# Reading the interface of a minibinder against kelch-like protein 7

The surface this binder covers combines a hydrophobic helical patch, adjoining loops and a short strand, and a polar helix end to one side. It belongs to kelch-like protein 7 isoform X1 from Syngnathinae, and the sequence used may be a single domain.

Target: MASRSKTDDVEDGHFDSIMVGMNNLRKQGTLCDVCLVVQSKQFPAHRIVLAAASKFFKLMFTTSMLESKSYEVELRSVDPEIIELLLEFIYTSQVPADISKVQSLLEVAKQYQIKCLTKVCVKVLKKQTAASRRSGVGMV

Starting binder, 79 residues: SEEEELERIAEEVMEQMLEFANEIDSPKALLNSIRQMFYDIGLDEEDYAGITEDLSPDERREELREILEENPDHLVKNQ

Predicted complex (target, then binder):
């Protein structure tokens, strides 16, 4: 008998639950209607999720370009490892701890117009730069 | 007519691409994004070589519009 809404609104997890479900489907290859191909590596995904997160993919999937018939979409000028990290962010909001990967991910976030990822990457890189300055201050 | 419908679709796609280009403020990111899109719709690299990192936002928009207006058949599904 749960009768009330405490101010535990921290458990308003409906959107998180949907995204966890979508990520589980992605990892299983279930209901995937697109496959990103990067240097012969394949990344199945959901067009609606990519289009919702990225203005680049939104434009690619919702215009009368070649994509209405193609399951596979080749992405050029990007690294497969970085595309994997991009997909992890889109589905889970997670970014890597490795700063060199965060820098590469920032460039791809700009290319695909994923504003939230751009903001997170900039924040992480700014925090790292500030930490580096503090580490160097005590040396003469 | 079918021709009129295809023209309407091409114009809508052109306006969406112009709006997309206007929102990217990094010249390198914009260039990479546009080149990927033009590659996907089948344009040759020569057709979009005029879009470079040194274009101002207004110059970029005008160049993009010109390329799209010269290639309307690439903006619609192959029927």
């Amino acid at each position: 008998m749960a009768s009330r809404s405490k101010t535990d609104d921290v458990e308003d997890g409906h959107f998180d639950s949907i995204m966890v479900g979508m990520n589980n489907l992605r990892k299983q290859g279930t209901l995937c209607d697109v496959c990103l191909v990067v240097q012969s590596k394949q990344f199945p995904a959901h067009r609606i999720v990519l289009a919702a997160a990225s203005k680049f993919f939104k434009l690619m999937f919702t215009t009368s370009m070649l994509e209405s018939k193609s399951y596979e979409v080749e992405l050029r000028s990007v690294d497969p490892e970085i595309i994997e990290l991009l997909l992890e962010f889109i589905y889970t909001s997670q970014v890597p701890a490795d700063i060199s990967k965060v820098q590469s991910l920032l460039e791809v976030a700009k290319q695909y117009q994923i504003k939230c990822l751009t903001k997170v990457c900039v924040k992480v890189l700014k925090k790292q730069t500030a930490a580096s300055r503090r580490s160097g201050v005590g040396m003469v | 007519s079918e021709e009129e419908e295809l023209e309407r679709i091409a114009e809508e796609v052109m306006e969406q691409m112009l709006e997309f280009a206007n929102e990217i403020d990094s010249p390198k990111a914009l260039l990479n994004s546009i080149r990927q899109m033009f590659y996907d719709i089948g344009l040759d690299e020569e057709d979009y070589a005029g879009i470079t990192e040194d274009l101002s936002p207004d110059e970029r928009r005008e160049e993009l519009r010109e390329i799209l207006e010269e290639n309307p058949d690439h903006l619609v599904k192959n029927q």

All structures and outcomes here are computed predictions, not assay measurements. Each variant is built on and compared with the best design so far, called the template.

## 1. Ser26→Gln + Gln36→Tyr

With Ser26→Gln + Gln36→Tyr, the complex is predicted to be about as tight as before, so the template stays. In binder helix 2, Gln36 rests on target Phe56 and Leu75 and hydrogen bonds to the backbone of target Glu74 and Arg76. Tyrosine gives this up for target Gln111, while loop position 26 brushes target Lys115 instead of Lys110. The whole binder shifts, with helix 1 losing contact around target Phe56 and Gln113 but gaining it at Thr63 and Ser64, which may even things out.

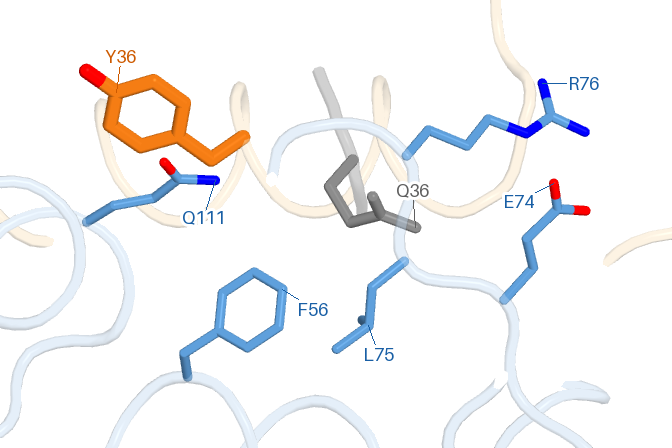
Gln36→Tyr near target Phe56, Glu74, Leu75, Arg76 and Gln111, with the old side chain gray, the new one orange and target residues blue. Throughout, dashed lines are the polar contacts of just the one model drawn; the discussion ignores those that don't recur across predictions.

## 2. Ile24→Phe + Ser26→Met

Predicted affinity following Ile24→Phe + Ser26→Met is lower, and neither change is kept. Both lie in the loop after binder helix 1, where Ile24 leans on target Gln113 and Ser26 grazes target Lys110. The variant has no reliable placement. Bulky hydrophobic groups may fit this polar edge poorly, but the pair cannot be separated.

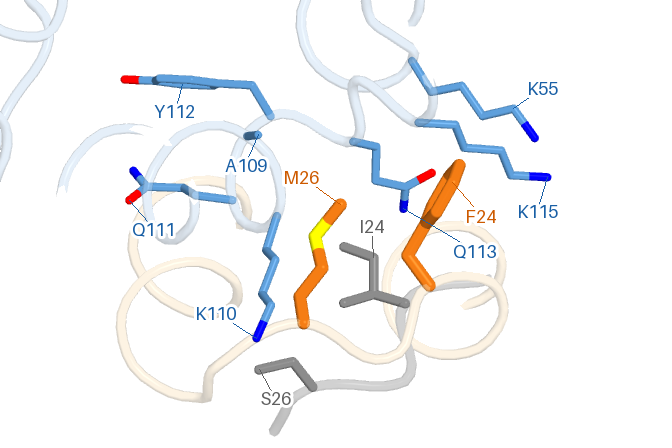
Ile24→Phe + Ser26→Met laid onto the template's pose, near target Lys110, Gln111 and Gln113.

## 3. Gln16→Leu

Gln16→Leu seems to do nothing for predicted binding, and the template stands. Both side chains lie against target Leu59 from binder helix 1. Leucine looks like the natural partner, but it picks up no new contact.

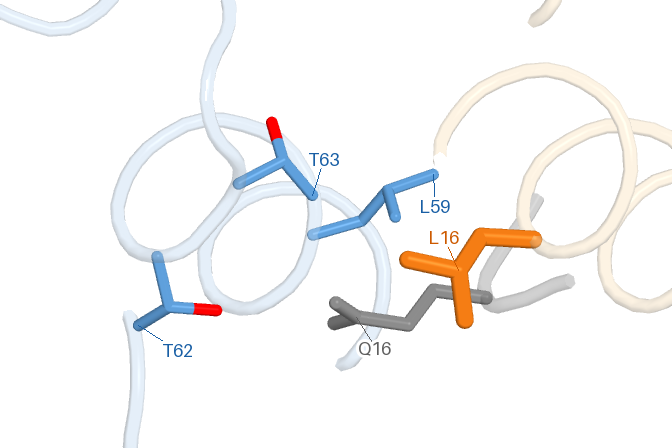
Gln16→Leu beside target Leu59, Thr62 and Thr63.

## 4. Ile24→His + Leu75→Pro

The complex bearing Ile24→His + Leu75→Pro is predicted to be looser, so both are dropped. In the template, binder Ile24 meets target Gln113, and binder Leu75 skims target Ser64 and Met65. The variant cannot be placed with confidence. Proline may disrupt helix 4, or histidine may replace isoleucine poorly.

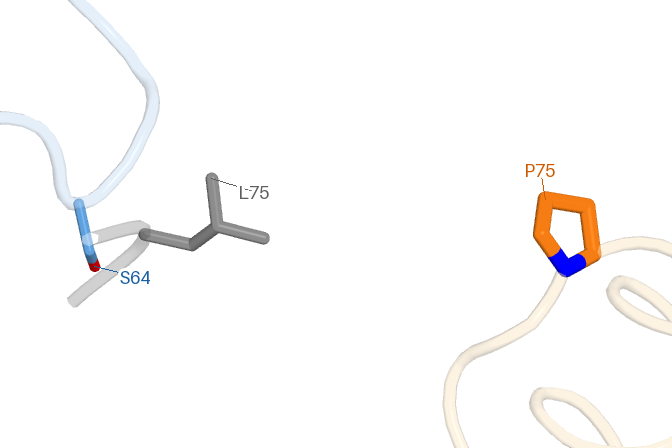
Leu75→Pro laid onto the template's pose, near target Ser64.

## 5. Val13→Thr

Computed affinity after Val13→Thr is higher, and this becomes the template. Valine in binder helix 1 only grazes target Thr63 and Met65, and threonine adds a light touch on Ser64. The clearer gain is in the binder's tail, where Asn78 and Gln79 now hydrogen bond to target Ser64, although binder Ser33 stops packing against target Gln111. A hydroxyl on a valine-sized side chain plausibly suits this partly polar loop, though the benefit looks indirect.

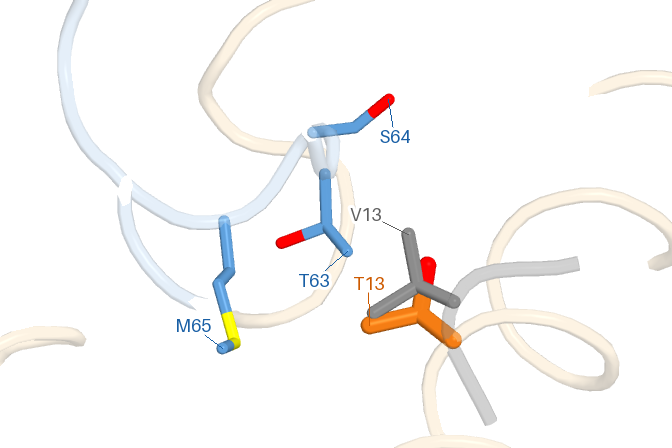
Val13→Thr beside target Thr63, Ser64 and Met65.

## 6. Phe20→Lys

Phe20→Lys is predicted to hurt binding badly and is discarded. From binder helix 1, Phe20 packs against target Lys55, Phe56, Leu59 and Gln113, with a backbone hydrogen bond to Gln113. With lysine, no dependable pose emerges. The likely cause is losing a broad aromatic surface while putting a positive charge in a greasy site beside target Lys55.

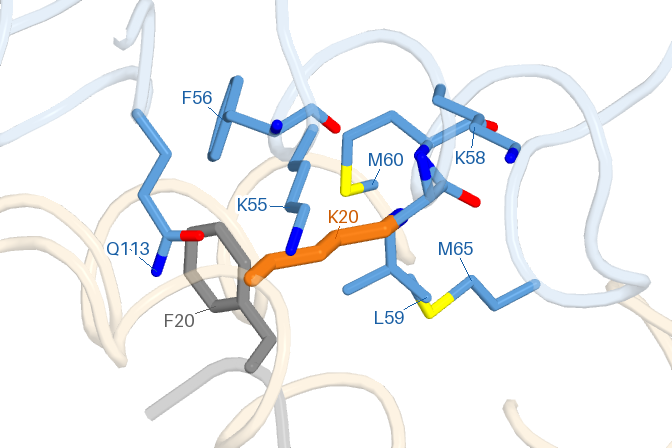
Phe20→Lys laid onto the template's pose, among target Lys55, Phe56, Leu59 and Gln113.

## 7. Asp40→Leu

With Asp40→Leu, the modelled complex is tighter, and the change joins the template. Aspartate in binder helix 2 hardly reaches target Phe56, Met60, Leu66 and Glu74. Leucine settles against target Phe56, Met60 and Val73, while binder Met37 gains target Met60 and binder Leu75 gains target Met65. Replacing a carboxylate with hydrocarbon probably helps because this spot is mostly nonpolar, with an acid nearby.

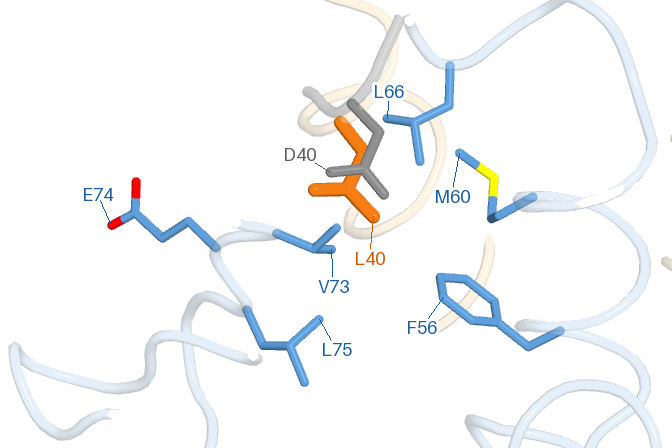
Asp40→Leu among target Phe56, Met60, Leu66, Val73 and Glu74.

## 8. Glu23→Leu + Glu63→Gln

Predicted affinity with Glu23→Leu + Glu63→Gln rises, and both are carried forward. At the end of binder helix 1, position 23 trades a salt bridge with target Lys55 for packing against target Gln113. Binder Ser26 gains a hydrogen bond to target Glu107, while binder Phe20 loses its backbone bond. Binder position 63, in helix 3, has no lasting target contact either way. That points toward Leu23, since exposed salt bridges are often worth little, but neither change is tested alone.

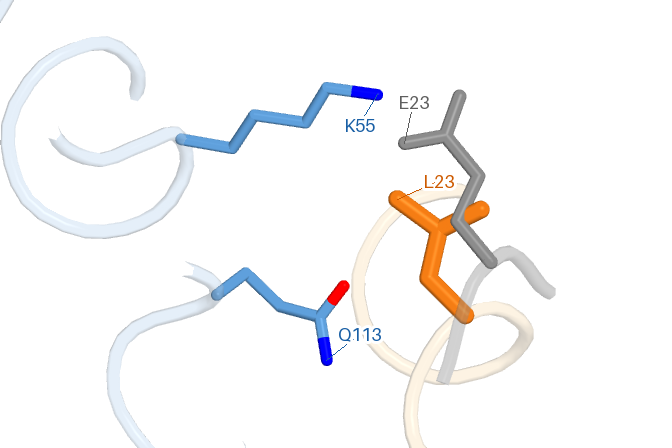
Glu23→Leu beside target Lys55 and Gln113.

## 9. Phe20→Leu + Gln36→Phe

Phe20→Leu + Gln36→Phe appears to hurt predicted binding, so the template is retained. Binder Leu20 keeps most of the ring's neighbors but no longer reaches target Leu59. Binder Phe36 spreads over target Phe56, Met60, Glu74, Leu75 and Arg76, yet cannot make glutamine's hydrogen bonds to the target backbone. Either loss could outweigh the added packing and a new salt bridge from binder Asp25 to target Lys110.

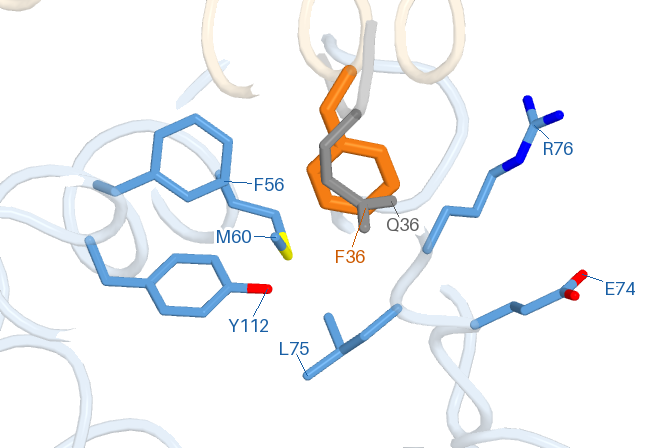
Gln36→Phe among target Phe56, Met60, Glu74, Leu75 and Arg76.

## 10. Tyr39→Arg

The complex carrying Tyr39→Arg is expected to be looser, and tyrosine stays. In binder helix 2, Tyr39 lies against target Glu74 and Arg76 and hydrogen bonds to Glu74. Arginine could in principle pair with that glutamate, but here it loses Glu74 and sits against Arg76. The missing bond and like-charge repulsion are plausible causes.

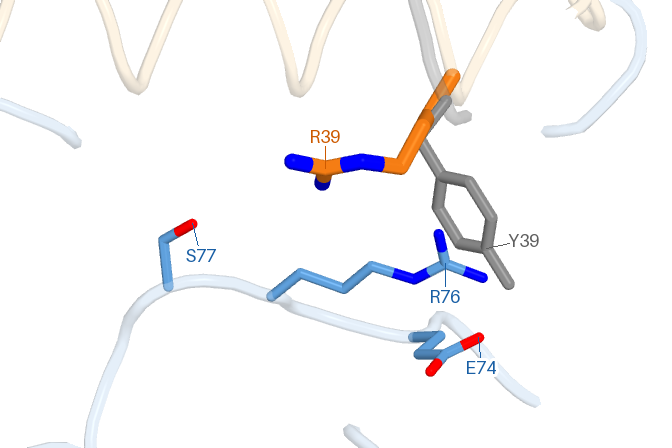
Tyr39→Arg near target Glu74, Arg76 and Ser77.

## 11. Ile24→Met + Tyr39→Phe

Computed affinity following Ile24→Met + Tyr39→Phe is much lower, and neither is adopted. Binder Met24 still meets target Gln113. Binder Phe39 keeps tyrosine's packing but lacks the hydroxyl that bonds to target Glu74, and binder Ser26 loses its bond to target Glu107. Both replacements of Tyr39 forfeit the Glu74 bond, suggesting it matters, though Met24 may share responsibility.

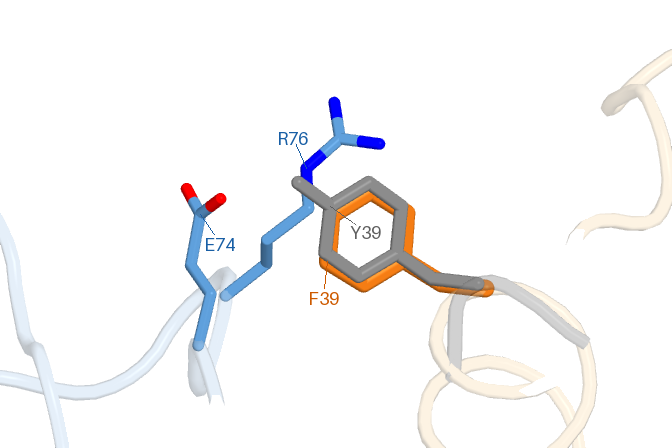
Tyr39→Phe beside target Glu74 and Arg76.

## 12. Gln16→Lys + His74→Lys

Gln16→Lys + His74→Lys makes no apparent difference to predicted binding, so the template stands. Before and after, binder position 16 only skims target Leu59 and Thr63, and binder position 74, in helix 4, skims target Met65. Having accepted both leucine and lysine, position 16 looks like a tolerant rim site.

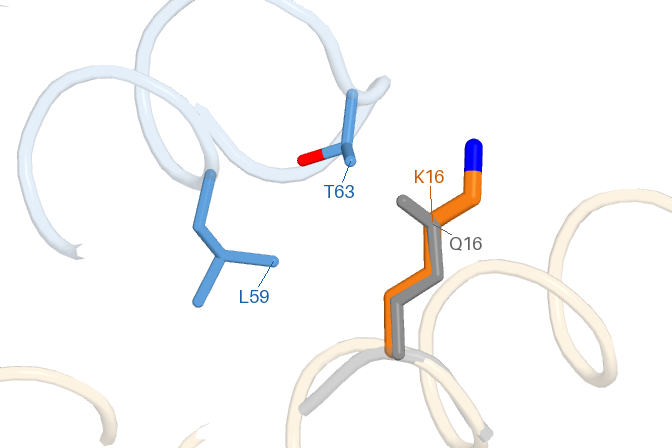
Gln16→Lys near target Leu59 and Thr63.

## 13. Thr13→Pro + Gln36→Leu

With Thr13→Pro + Gln36→Leu, the complex is predicted to be far looser, and both are rejected. In the template, binder Thr13 rests on target Met65 and binder Gln36 bonds to the backbone of target Glu74 and Arg76. The variant yields no trustworthy pose. Proline may kink helix 1 and leucine cannot form those bonds, so either could be responsible.

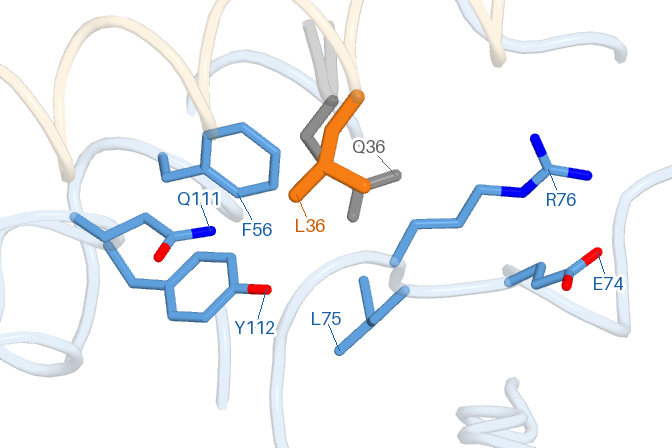
Gln36→Leu laid onto the template's pose, near target Phe56, Glu74, Leu75 and Arg76.

## 14. Arg35→Asp + Glu53→Pro

Modelled affinity after Arg35→Asp + Glu53→Pro is higher, and the pair enters the template. Arg35 in binder helix 2 has no stable partner, whereas aspartate forms a salt bridge with target Arg76. Binder loop position 53 stays clear of the target. Binder Thr13 and Leu23 gain hydrogen bonds to target Ser64 and Gln113 respectively, while binder Leu40 loses some packing. Charge complementarity is an appealing explanation, but proline may also contribute by stiffening its loop.

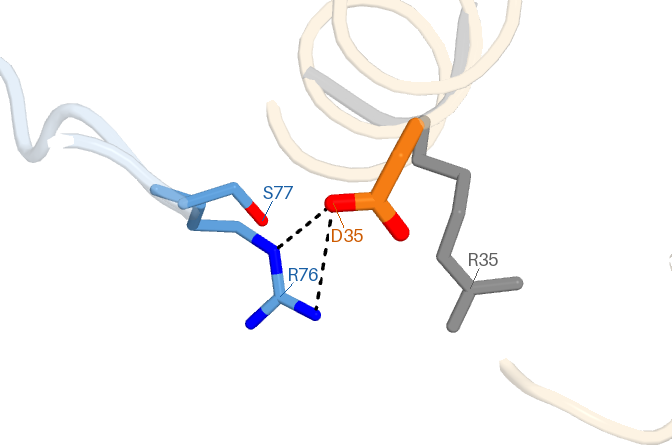
Arg35→Asp near target Arg76 and Ser77.

## 15. Phe38→Leu + Lys77→Arg

Phe38→Leu + Lys77→Arg seems to leave predicted binding unchanged and is not kept. Position 38 in binder helix 2 has no regular target contact with either residue. In the binder's tail, Arg77 forms a salt bridge with target Glu67 that lysine lacks. Hydrogen bonds to target Ser64 shift from binder Thr13 and Leu75 to binder Gln79, and those losses may offset the gain.

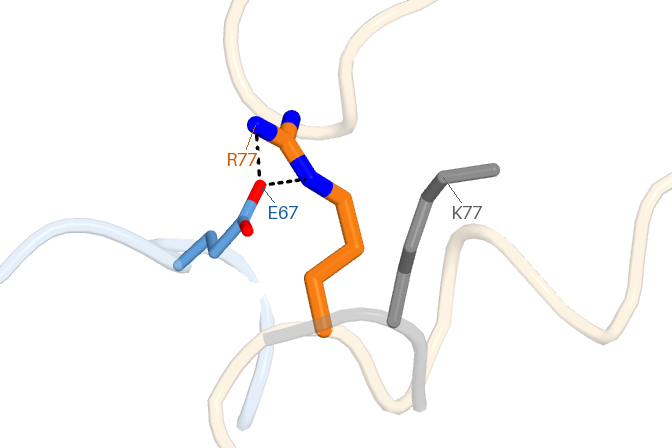
Lys77→Arg beside target Glu67.

## 16. Asp47→Lys + Asn71→Tyr

The complex bearing Asp47→Lys + Asn71→Tyr is computed to be much looser, so the template remains. Both positions lie in binder loops, without persistent target contact before or after. Even so, binder Thr13, Gln16 and Leu23 lose interactions with target Ser64, Thr63 and Gln113 respectively. An effect on the binder's own shape is possible, but local contacts do not explain the drop.

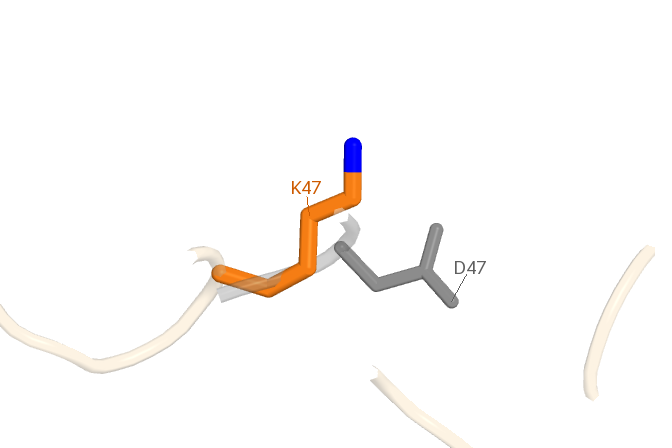
Asp47→Lys, with no target residue close enough to be drawn.

## 17. Asn22→Ser + Lys77→Arg

Predicted affinity following Asn22→Ser + Lys77→Arg falls, and both are set aside. Position 22 in binder helix 1 does not engage the target either way. This time binder Arg77 merely brushes target Ser64 and Leu66, so its earlier salt bridge is not dependable. Binder Thr13 and Leu23 again lose their hydrogen bonds, though which change causes this is unclear.

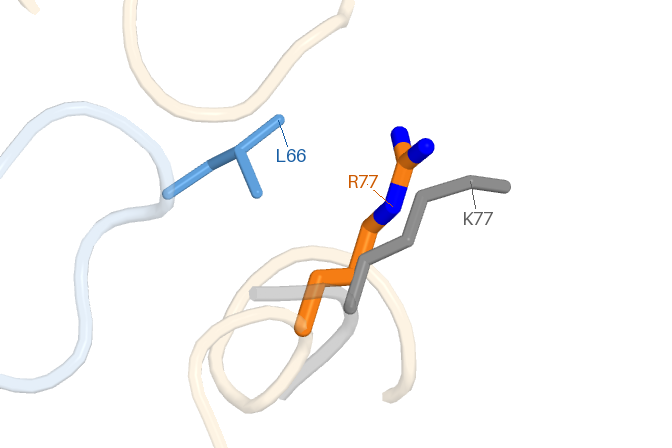
Lys77→Arg near target Leu66.

## 18. Asn71→Tyr

Asn71→Tyr alone is predicted to hurt binding and is not kept. Asparagine in this binder loop has no steady partner, and tyrosine just reaches target Met65. Binder Ile9 and Thr13 gain packing on that target loop, but Thr13 loses its bond to target Ser64, and binder Met17 loses target Leu59 and Met65. Helix 1 may be seated less well. The drop is smaller than in variant 16, suggesting that Asp47→Lys adds to the cost there.

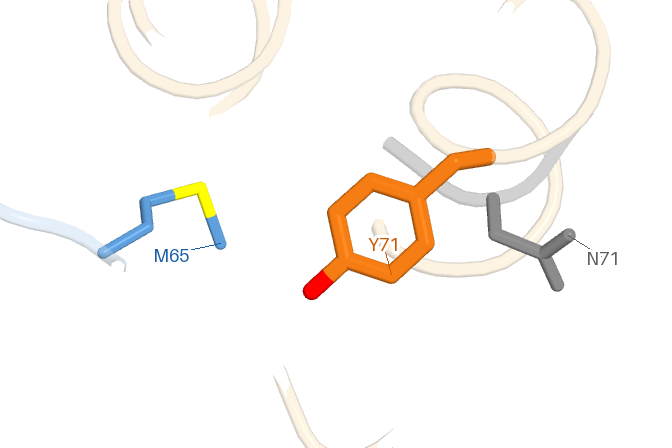
Asn71→Tyr near target Met65.

## What this target wants from a binder

The best design is variant 14, carrying Val13→Thr + Glu23→Leu + Arg35→Asp + Asp40→Leu + Glu53→Pro + Glu63→Gln. It is predicted to bind far better than the start, with a confidently modelled interface.

Final binder: SEEEELERIAEETMEQMLEFANLIDSPKALLNSIDQMFYLIGLDEEDYAGITPDLSPDERREQLREILEENPDHLVKNQ

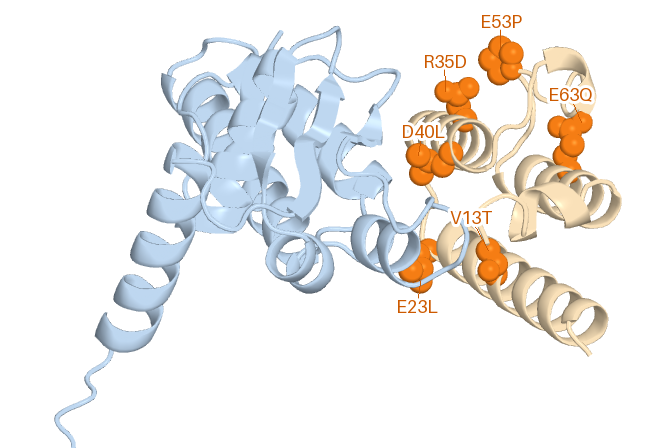
The final complex, with the target pale blue, the binder pale orange and side chains that differ from the start as orange spheres.

The predictions favor a hydrophobic center, with binder Met17, Phe20, Met37, Leu40 and Ile41 covering target Phe56, Leu59, Met60 and Met65. Single changes support an aromatic ring over lysine at binder position 20, and leucine over aspartate at 40.

Around that center, they favor well-matched polar groups. Binder Thr13 and the tail engage the target's Ser64 loop. Along target Glu74 to Arg76, binder Tyr39 supplies a hydroxyl, Gln36 an amide for the backbone, and Asp35 a negative charge. At the other edge, binder Leu23 and Ile24 lean on target Gln113. Support for positions 23, 24, 35 and 36 comes only from paired changes, and one variant with Tyr36 holds level in a shifted pose. Binder position 16 appears permissive.

The predictions argue against charge in the hydrophobic patch, a positive group facing target Arg76, and tyrosine at binder position 71. Less certainly, they also disfavor proline within binder helices, replacing binder Ile24, and giving up the hydrogen bonds of binder Gln36 or Tyr39 for a purely hydrophobic side chain.